Biochemist: What surface does this minibinder cover? The target is a PIN domain-containing protein from Pseudomonadota.

Target sequence: MTGFKALIPTIQGCPDQDDRHVIAAAYHCHADAIVTFNLKDFPPAALVPYGLETIHPDDFVRYQFDLDLAKVLESVRICRARLKNPPKSINDFLDTLEAQSLPKTVAELRRYSAIL

Starting binder, 93 residues: NLKEKMLIAYLLYSIAFALGNRNLRFALGYSIFKDENKERKKKGLPPLTLEEFKQAYGKKLFEIIEEAFFAFSASPEAAEKFVDKMADYLSSQ

A model of the two together, with the target as the first chain:
Amino acid sequence: MTGFKALIPTIQGCPDQDDRHVIAAAYHCHADAIVTFNLKDFPPAALVPYGLETIHPDDFVRYQFDLDLAKVLESVRICRARLKNPPKSINDFLDTLEAQSLPKTVAELRRYSAIL
Amino acid sequence: NLKEKMLIAYLLYSIAFALGNRNLRFALGYSIFKDENKERKKKGLPPLTLEEFKQAYGKKLFEIIEEAFFAFSASPEAAEKFVDKMADYLSSQ
């Protein structure tokens, strides 16, 4: 945990210096990508030296659908099933996801509402 | 709200775990922070610094951010425990 913090001062190209620790932690842990809603905060110039790229969460889930639809659906079903305070109906759950900037993901998930 | 944003983080980590995608890092805590400051700007309020955000809204989120960076790279077992911890947190809210 503390090892990546030594890298922070050497990172250049972040519009916001507070975002440098995200890059440092990702590099320290040998990540391939940073999944973030804030793509503009991690311009290529800041990431390329560390072999990193960004992925928007909505695109991340779409890529996982392409890899293994059944596992994505099961993960979504389990996630909703674990919500207890209060439980969410499938429609309330999907509305929440859509409001949180996952419109393409929700469009696909609605096709499978009967089994979620 | 913060609970809904944490639900999104939980879902994304759960999917990454299920598909064995252990080398991705999710800057979702910073997405939540950035979105809060955008809403504050719309209301004419000054933005929060990251430290002010952590003090007011995000101690648990900060723990999740720090833990996520290391749990997913350590082992499948550590990643599973992290995902369970997020689920327990969301169920307690």

Structural biologist: A largely nonpolar stretch of helices and a strand edge. The binder's first helix lies across the target's F60, V76, C79 and L97, its short strand pairs with the target's A33 and V35, and its K34 meets an acidic patch. Every structure and effect on binding here is a computational call on a predicted interface, with nothing measured.

Biochemist: Each round makes swaps in the binder's best version up to then, the parent sequence. Would A16M leave binding unaffected?

Structural biologist: No, predicted binding drops, so the parent stays. In the first helix, methionine only grazes the target's F60, as alanine does. The longer chain finds no new partner, though that hardly explains the loss.

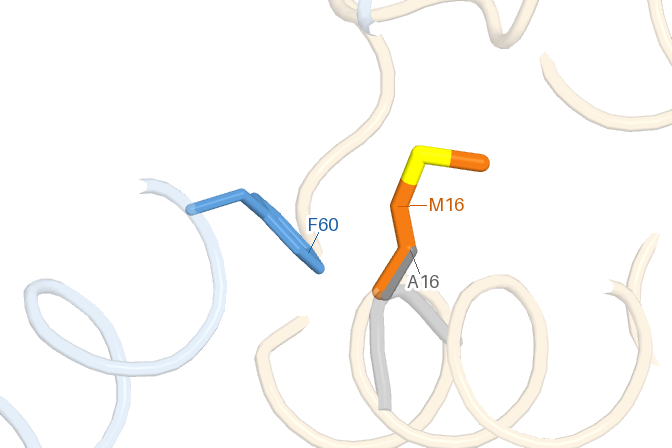
A16M beside target F60, with the old side chain gray, the new one orange and target residues blue. These views use one predicted model apiece and draw its polar contacts as dashes; the text counts only contacts that most of the models share.

Biochemist: Does L11G+S31Q+L90M strengthen the binder's hold?

Structural biologist: No, it is predicted to weaken, and we keep the parent. Glycine gives up L11's nonpolar contacts with the target's V76 and L97, and can destabilize a helix. In the second helix, Q31 loses serine's hydrogen bond to target N38. M90 settles against target L83, but the separate effects are unknown.

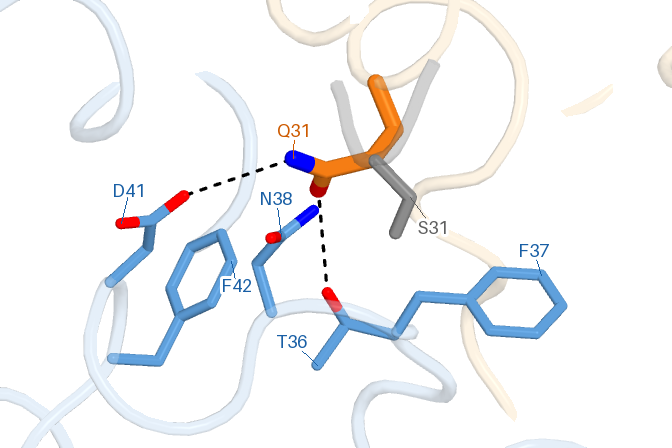
S31Q among target T36, F37, N38 and D41.

Biochemist: How would a binder carrying R25Q fare?

Structural biologist: Likely on par with the parent, which stays. On the binder's strand, glutamine loses arginine's contact with target A31 and hydrogen bond to the C29 backbone. Main-chain pairing with target A33 and V35 survives, suggesting that arginine's side chain is dispensable.

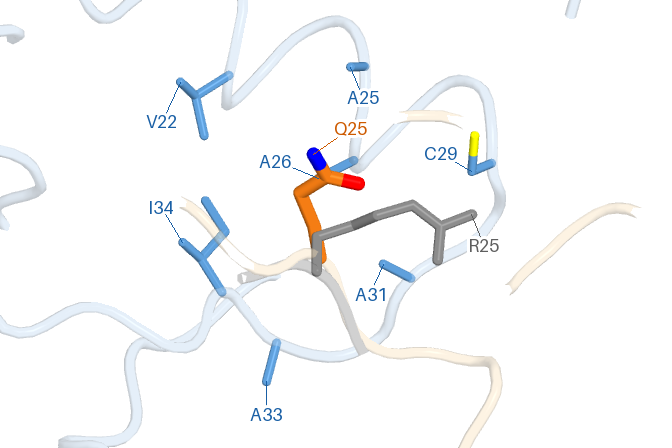
R25Q near target A26, C29, A31 and A33.

Biochemist: Stronger or weaker with L24I+R25L?

Structural biologist: Stronger in the prediction, making this the new parent. I24 lets go of the target's A33 but keeps V35 and F60, and its branched side chain suits a strand. L25 lies against the target's A25 and A26, a nonpolar patch that plausibly prefers leucine to arginine. Either swap could be responsible.

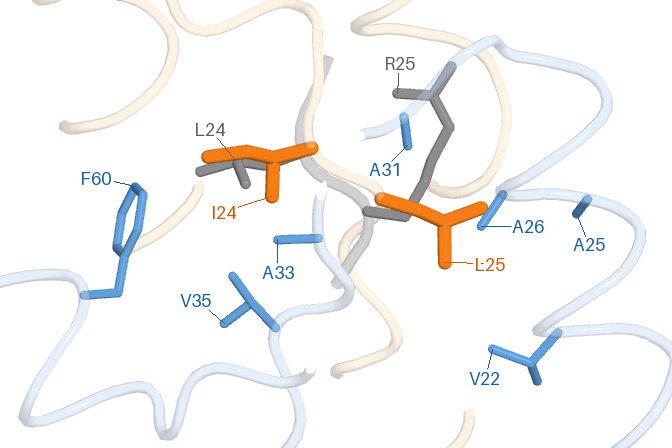
L24I+R25L with target A25, A26, V35 and F60.

Biochemist: Does N1Q+L25E+F70W improve or worsen binding?

Structural biologist: It worsens computed binding and is set aside. Q1 loses a faint contact with target Q100. E25 trades target A25 for I34, bringing charge into nonpolar surroundings. W70, in the fourth helix, also leaves target A25 while reaching M1 and H28. I suspect the charge, but nothing isolates it.

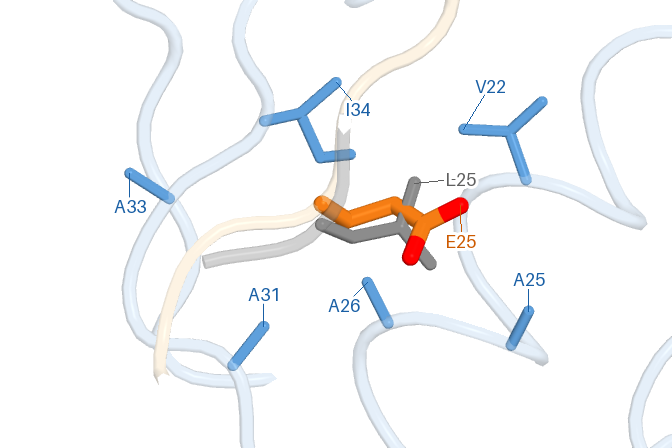
L25E near target A25, A26 and I34.

Biochemist: Is it true that I15F+F26T would make no difference?

Structural biologist: No, modelled binding falls, and the parent stands. F15 reaches the target's S75 and V76 but leaves Q64, while binder L11 loses V76, perhaps crowded out. On the strand, the small threonine gives up F26's aromatic contact with target F60 and scarcely reaches V35.

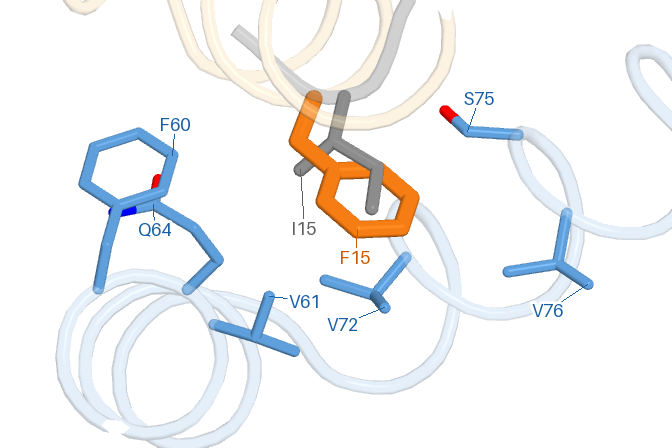
I15F among target V61, Q64, V72, S75 and V76.

Biochemist: Does I8V+L11F+N21R tighten the grip?

Structural biologist: Yes, predicted binding strengthens, and all three carry forward. F11 keeps the target's C79 and L97, leaves V76, and extends to V61, F93, L102, T105 and L109. The smaller V8 withdraws from target L97 and L102, possibly making room, and loop residue R21 adds target Q64. An aromatic ring filling a nonpolar pocket is an attractive explanation, though the swaps share the credit.

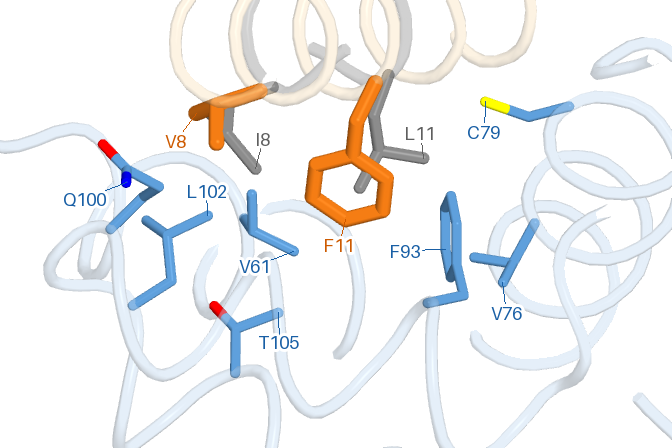
I8V+L11F with target V61, C79, F93, Q100 and L102.

Biochemist: Were the binder to carry L19F, how would it compare?

Structural biologist: Probably level with the parent, so it isn't adopted. Near the end of the first helix, leucine touches the target's K71, and phenylalanine adds Q64, D68 and V72. That surface is largely polar and may offer a ring little reward.

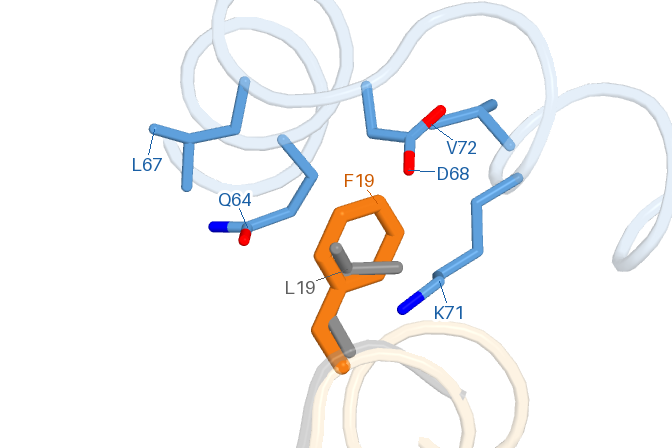
L19F beside target Q64, D68, K71 and V72.

Biochemist: Which word fits L19A+L28Y+F70M, stronger or weaker?

Structural biologist: Weaker, as modelled, so the parent remains. A19 exchanges the target's K71 for Q64. Y28 keeps target F37 and gains a hydrogen bond to Q100. M70 retains target M1 but loses F4, A25 and C29, and that lost nonpolar cover may outweigh the new bond.

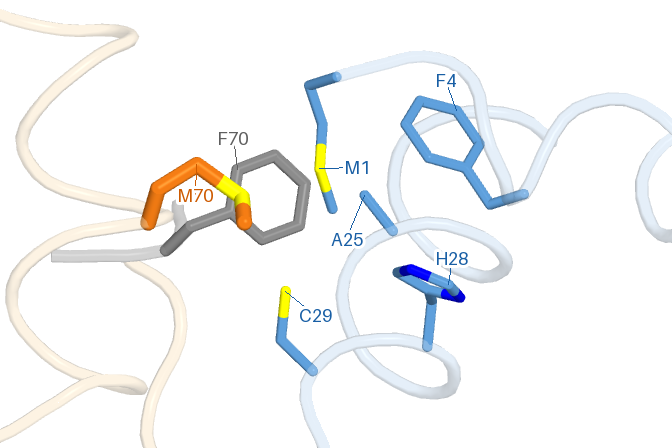
F70M near target M1, F4, A25 and C29.

Biochemist: Can you tell me whether K34R+A87I helps or hurts?

Structural biologist: Neither; the prediction looks neutral, and the parent is unchanged. Arginine makes lysine's salt bridges to the target's D16, D19 and D41, so either positive side chain seems to serve. In the fifth helix, I87 keeps target R82 and adds L83 without evident benefit.

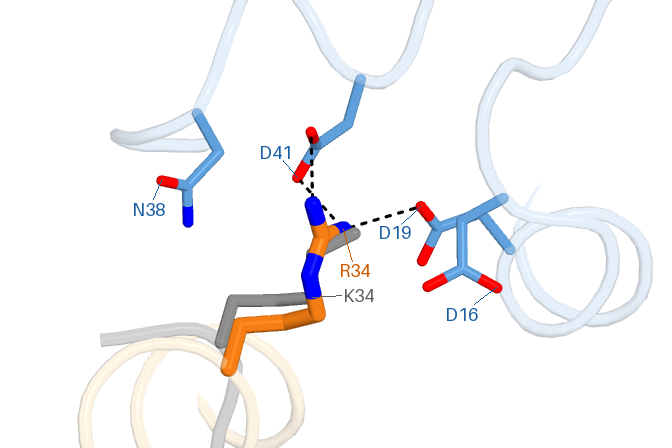
K34R facing target D16, D19 and D41.

Biochemist: Would binding be unaffected by A18E+R21N?

Structural biologist: No, it is expected to drop, and both are discarded. Where alanine only brushes the target's K71 and S75, E18 rests on S75 and forms a salt bridge with R82. N21 hydrogen-bonds to target Q64 but loses arginine's contact with F60. Polar pairs must pay for displacing water, so perhaps these don't make up for what is lost.

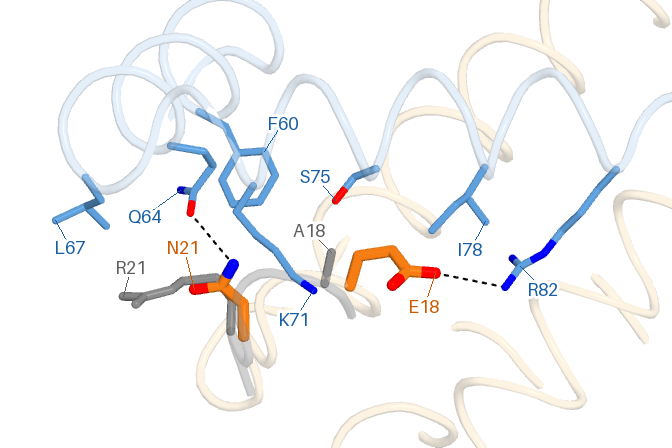
A18E+R21N with target F60, Q64, S75 and R82.

Biochemist: Does A18I+L19K+L25F strengthen binding?

Structural biologist: No, predicted binding stays roughly where it is, as does the parent. I18 gains the target's L67, K71 and V72, plus a backbone hydrogen bond to Q64, while K19 loses K71 and just skims L67. F25 reproduces leucine's contacts with target A25 and A26. Gains and losses may cancel.

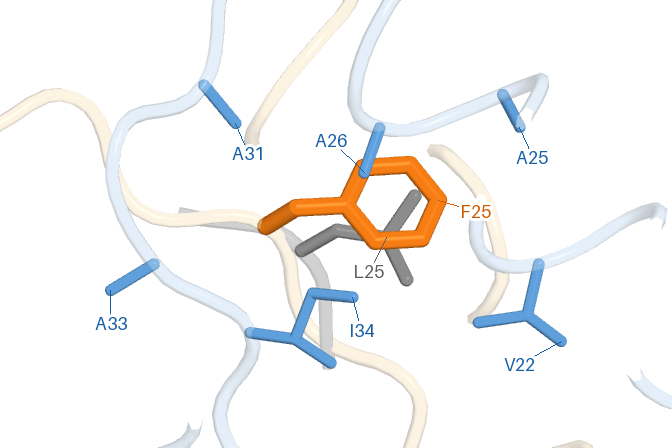
L25F beside target A25, A26 and A33.

Biochemist: How would I24N fare against the parent sequence?

Structural biologist: Likely far worse, so isoleucine stays. Asparagine still touches the target's F60 and makes hydrogen bonds with D32, A33 and V35, but loses the side-chain packing against V35. Binder N23 also loses its backbone bond to target D32. I infer that this spot needs a nonpolar side chain more than extra hydrogen bonds.

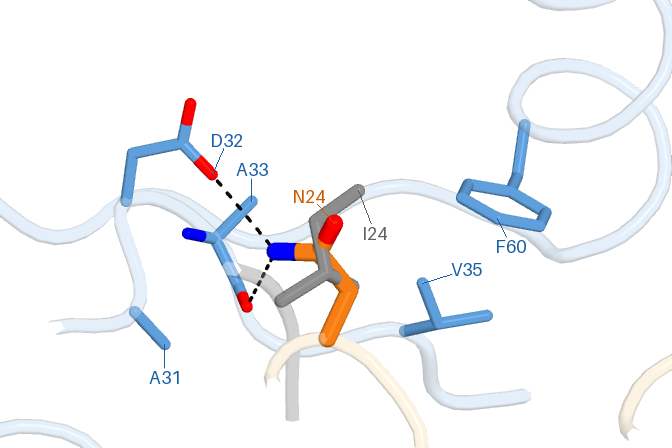
I24N among target D32, A33, V35 and F60.

Biochemist: And S14I, stronger or weaker?

Structural biologist: Stronger by prediction, and it joins the parent sequence. In the first helix, serine touches the target's C79 and has a backbone hydrogen bond to S75. Isoleucine loses that bond but nestles against both residues, probably burying more nonpolar surface between the helices.

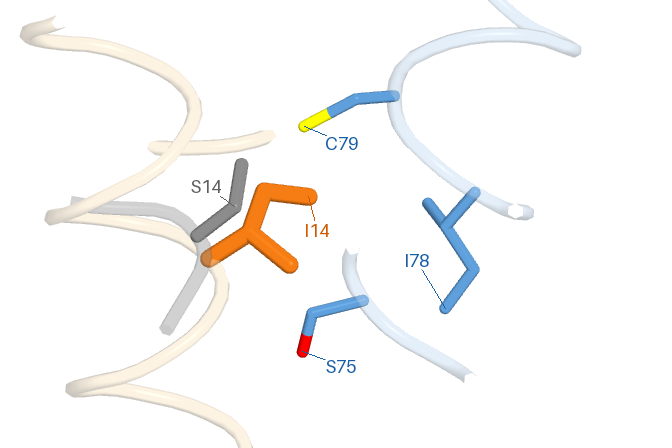
S14I beside target S75, I78 and C79.

Biochemist: Does A27I+F62H improve binding or worsen it?

Structural biologist: It greatly worsens predicted binding, and we keep the parent. Just past the binder's strand, I27 preserves alanine's backbone bond to target V35 and adds contacts with V22, I34, T36 and F42. Position 62, in the fourth helix, has no lasting target contact either way. Crowding at 27 or a disturbed binder fold could explain it.

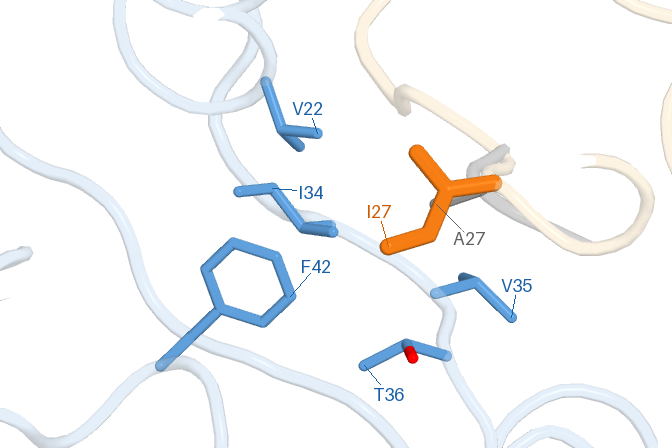
A27I among target V22, I34, T36 and F42.

Biochemist: Is it true that L19F+A27I+F62H would leave binding as it is?

Structural biologist: No, computed binding falls far below the parent's, so none is kept. F19 trades the target's L67 for V72, I27 meets the same target residues, and H62 stays off the interface. Binder L12 loses target F60 and V61. The ring at 19 evidently doesn't rescue the other two swaps.

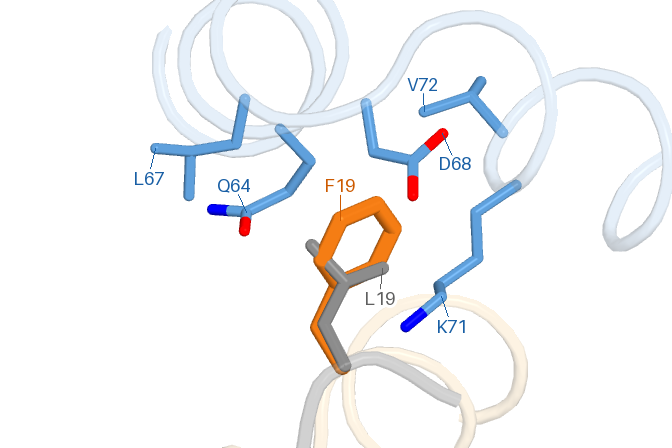
L19F with target Q64, L67, D68, K71 and V72.

Biochemist: Does A27I alone strengthen the hold?

Structural biologist: No, predicted binding is far weaker, so alanine stays, and this swap suffices for a large loss without F62H. Isoleucine again presses against the target's V22, I34, T36 and F42, while binder V8, F11 and L12 lose target L102, S75 and V61, respectively. Its bulk probably wedges the partners out of their best fit.

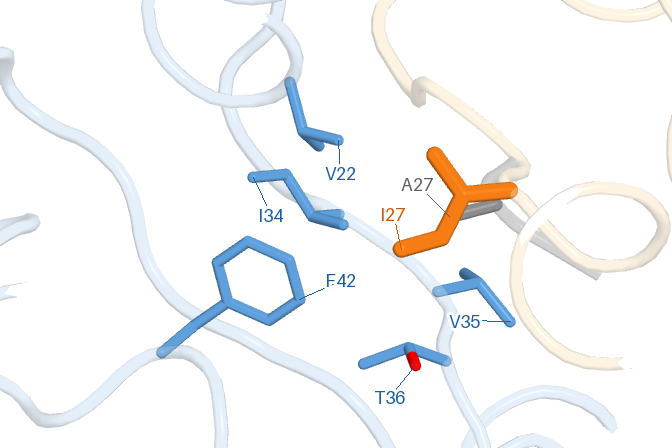
A27I alone near target V22, I34, V35, T36 and F42.

Biochemist: Which design comes out best overall?

Structural biologist: The one carrying I8V+L11F+S14I+N21R+L24I+R25L. Its predicted binding is far better than the starting binder's, and the modelled interface is confident.

Final binder: NLKEKMLVAYFLYIIAFALGRRNILFALGYSIFKDENKERKKKGLPPLTLEEFKQAYGKKLFEIIEEAFFAFSASPEAAEKFVDKMADYLSSQ

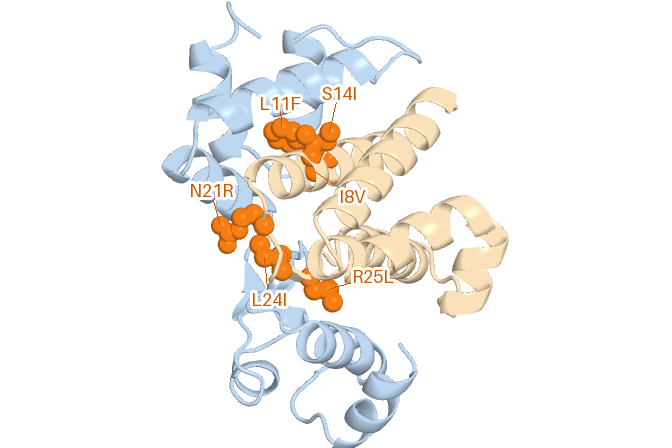
The final complex, with the target pale blue, the binder pale orange and side chains that differ from the start as orange spheres.

Biochemist: So what does this target want from a binder?

Structural biologist: The predictions favor a nonpolar face on the first helix: phenylalanine at 11 against the target's V61, F93 and L97, isoleucine at 14 against S75 and C79, and aliphatic residues at 8, 12 and 15. They favor a strand paired with target A33 and V35, nonpolar at 24 and uncharged at 25, followed by a small alanine at 27. The best design also keeps phenylalanines at 26 and 70, serine at 31 bonding to target N38, and a positive charge at 34 facing the aspartates.

The clearest things to avoid are asparagine at 24 and isoleucine's bulk at 27, both large predicted losses on their own. Methionine at 16 also costs, and a ring at 19 gains nothing. Glycine at 11, glutamate at 18 or 25, and threonine at 26 are suspect, though seen only in combinations. Added contacts seem to pay only when their size and chemistry suit the surface they meet.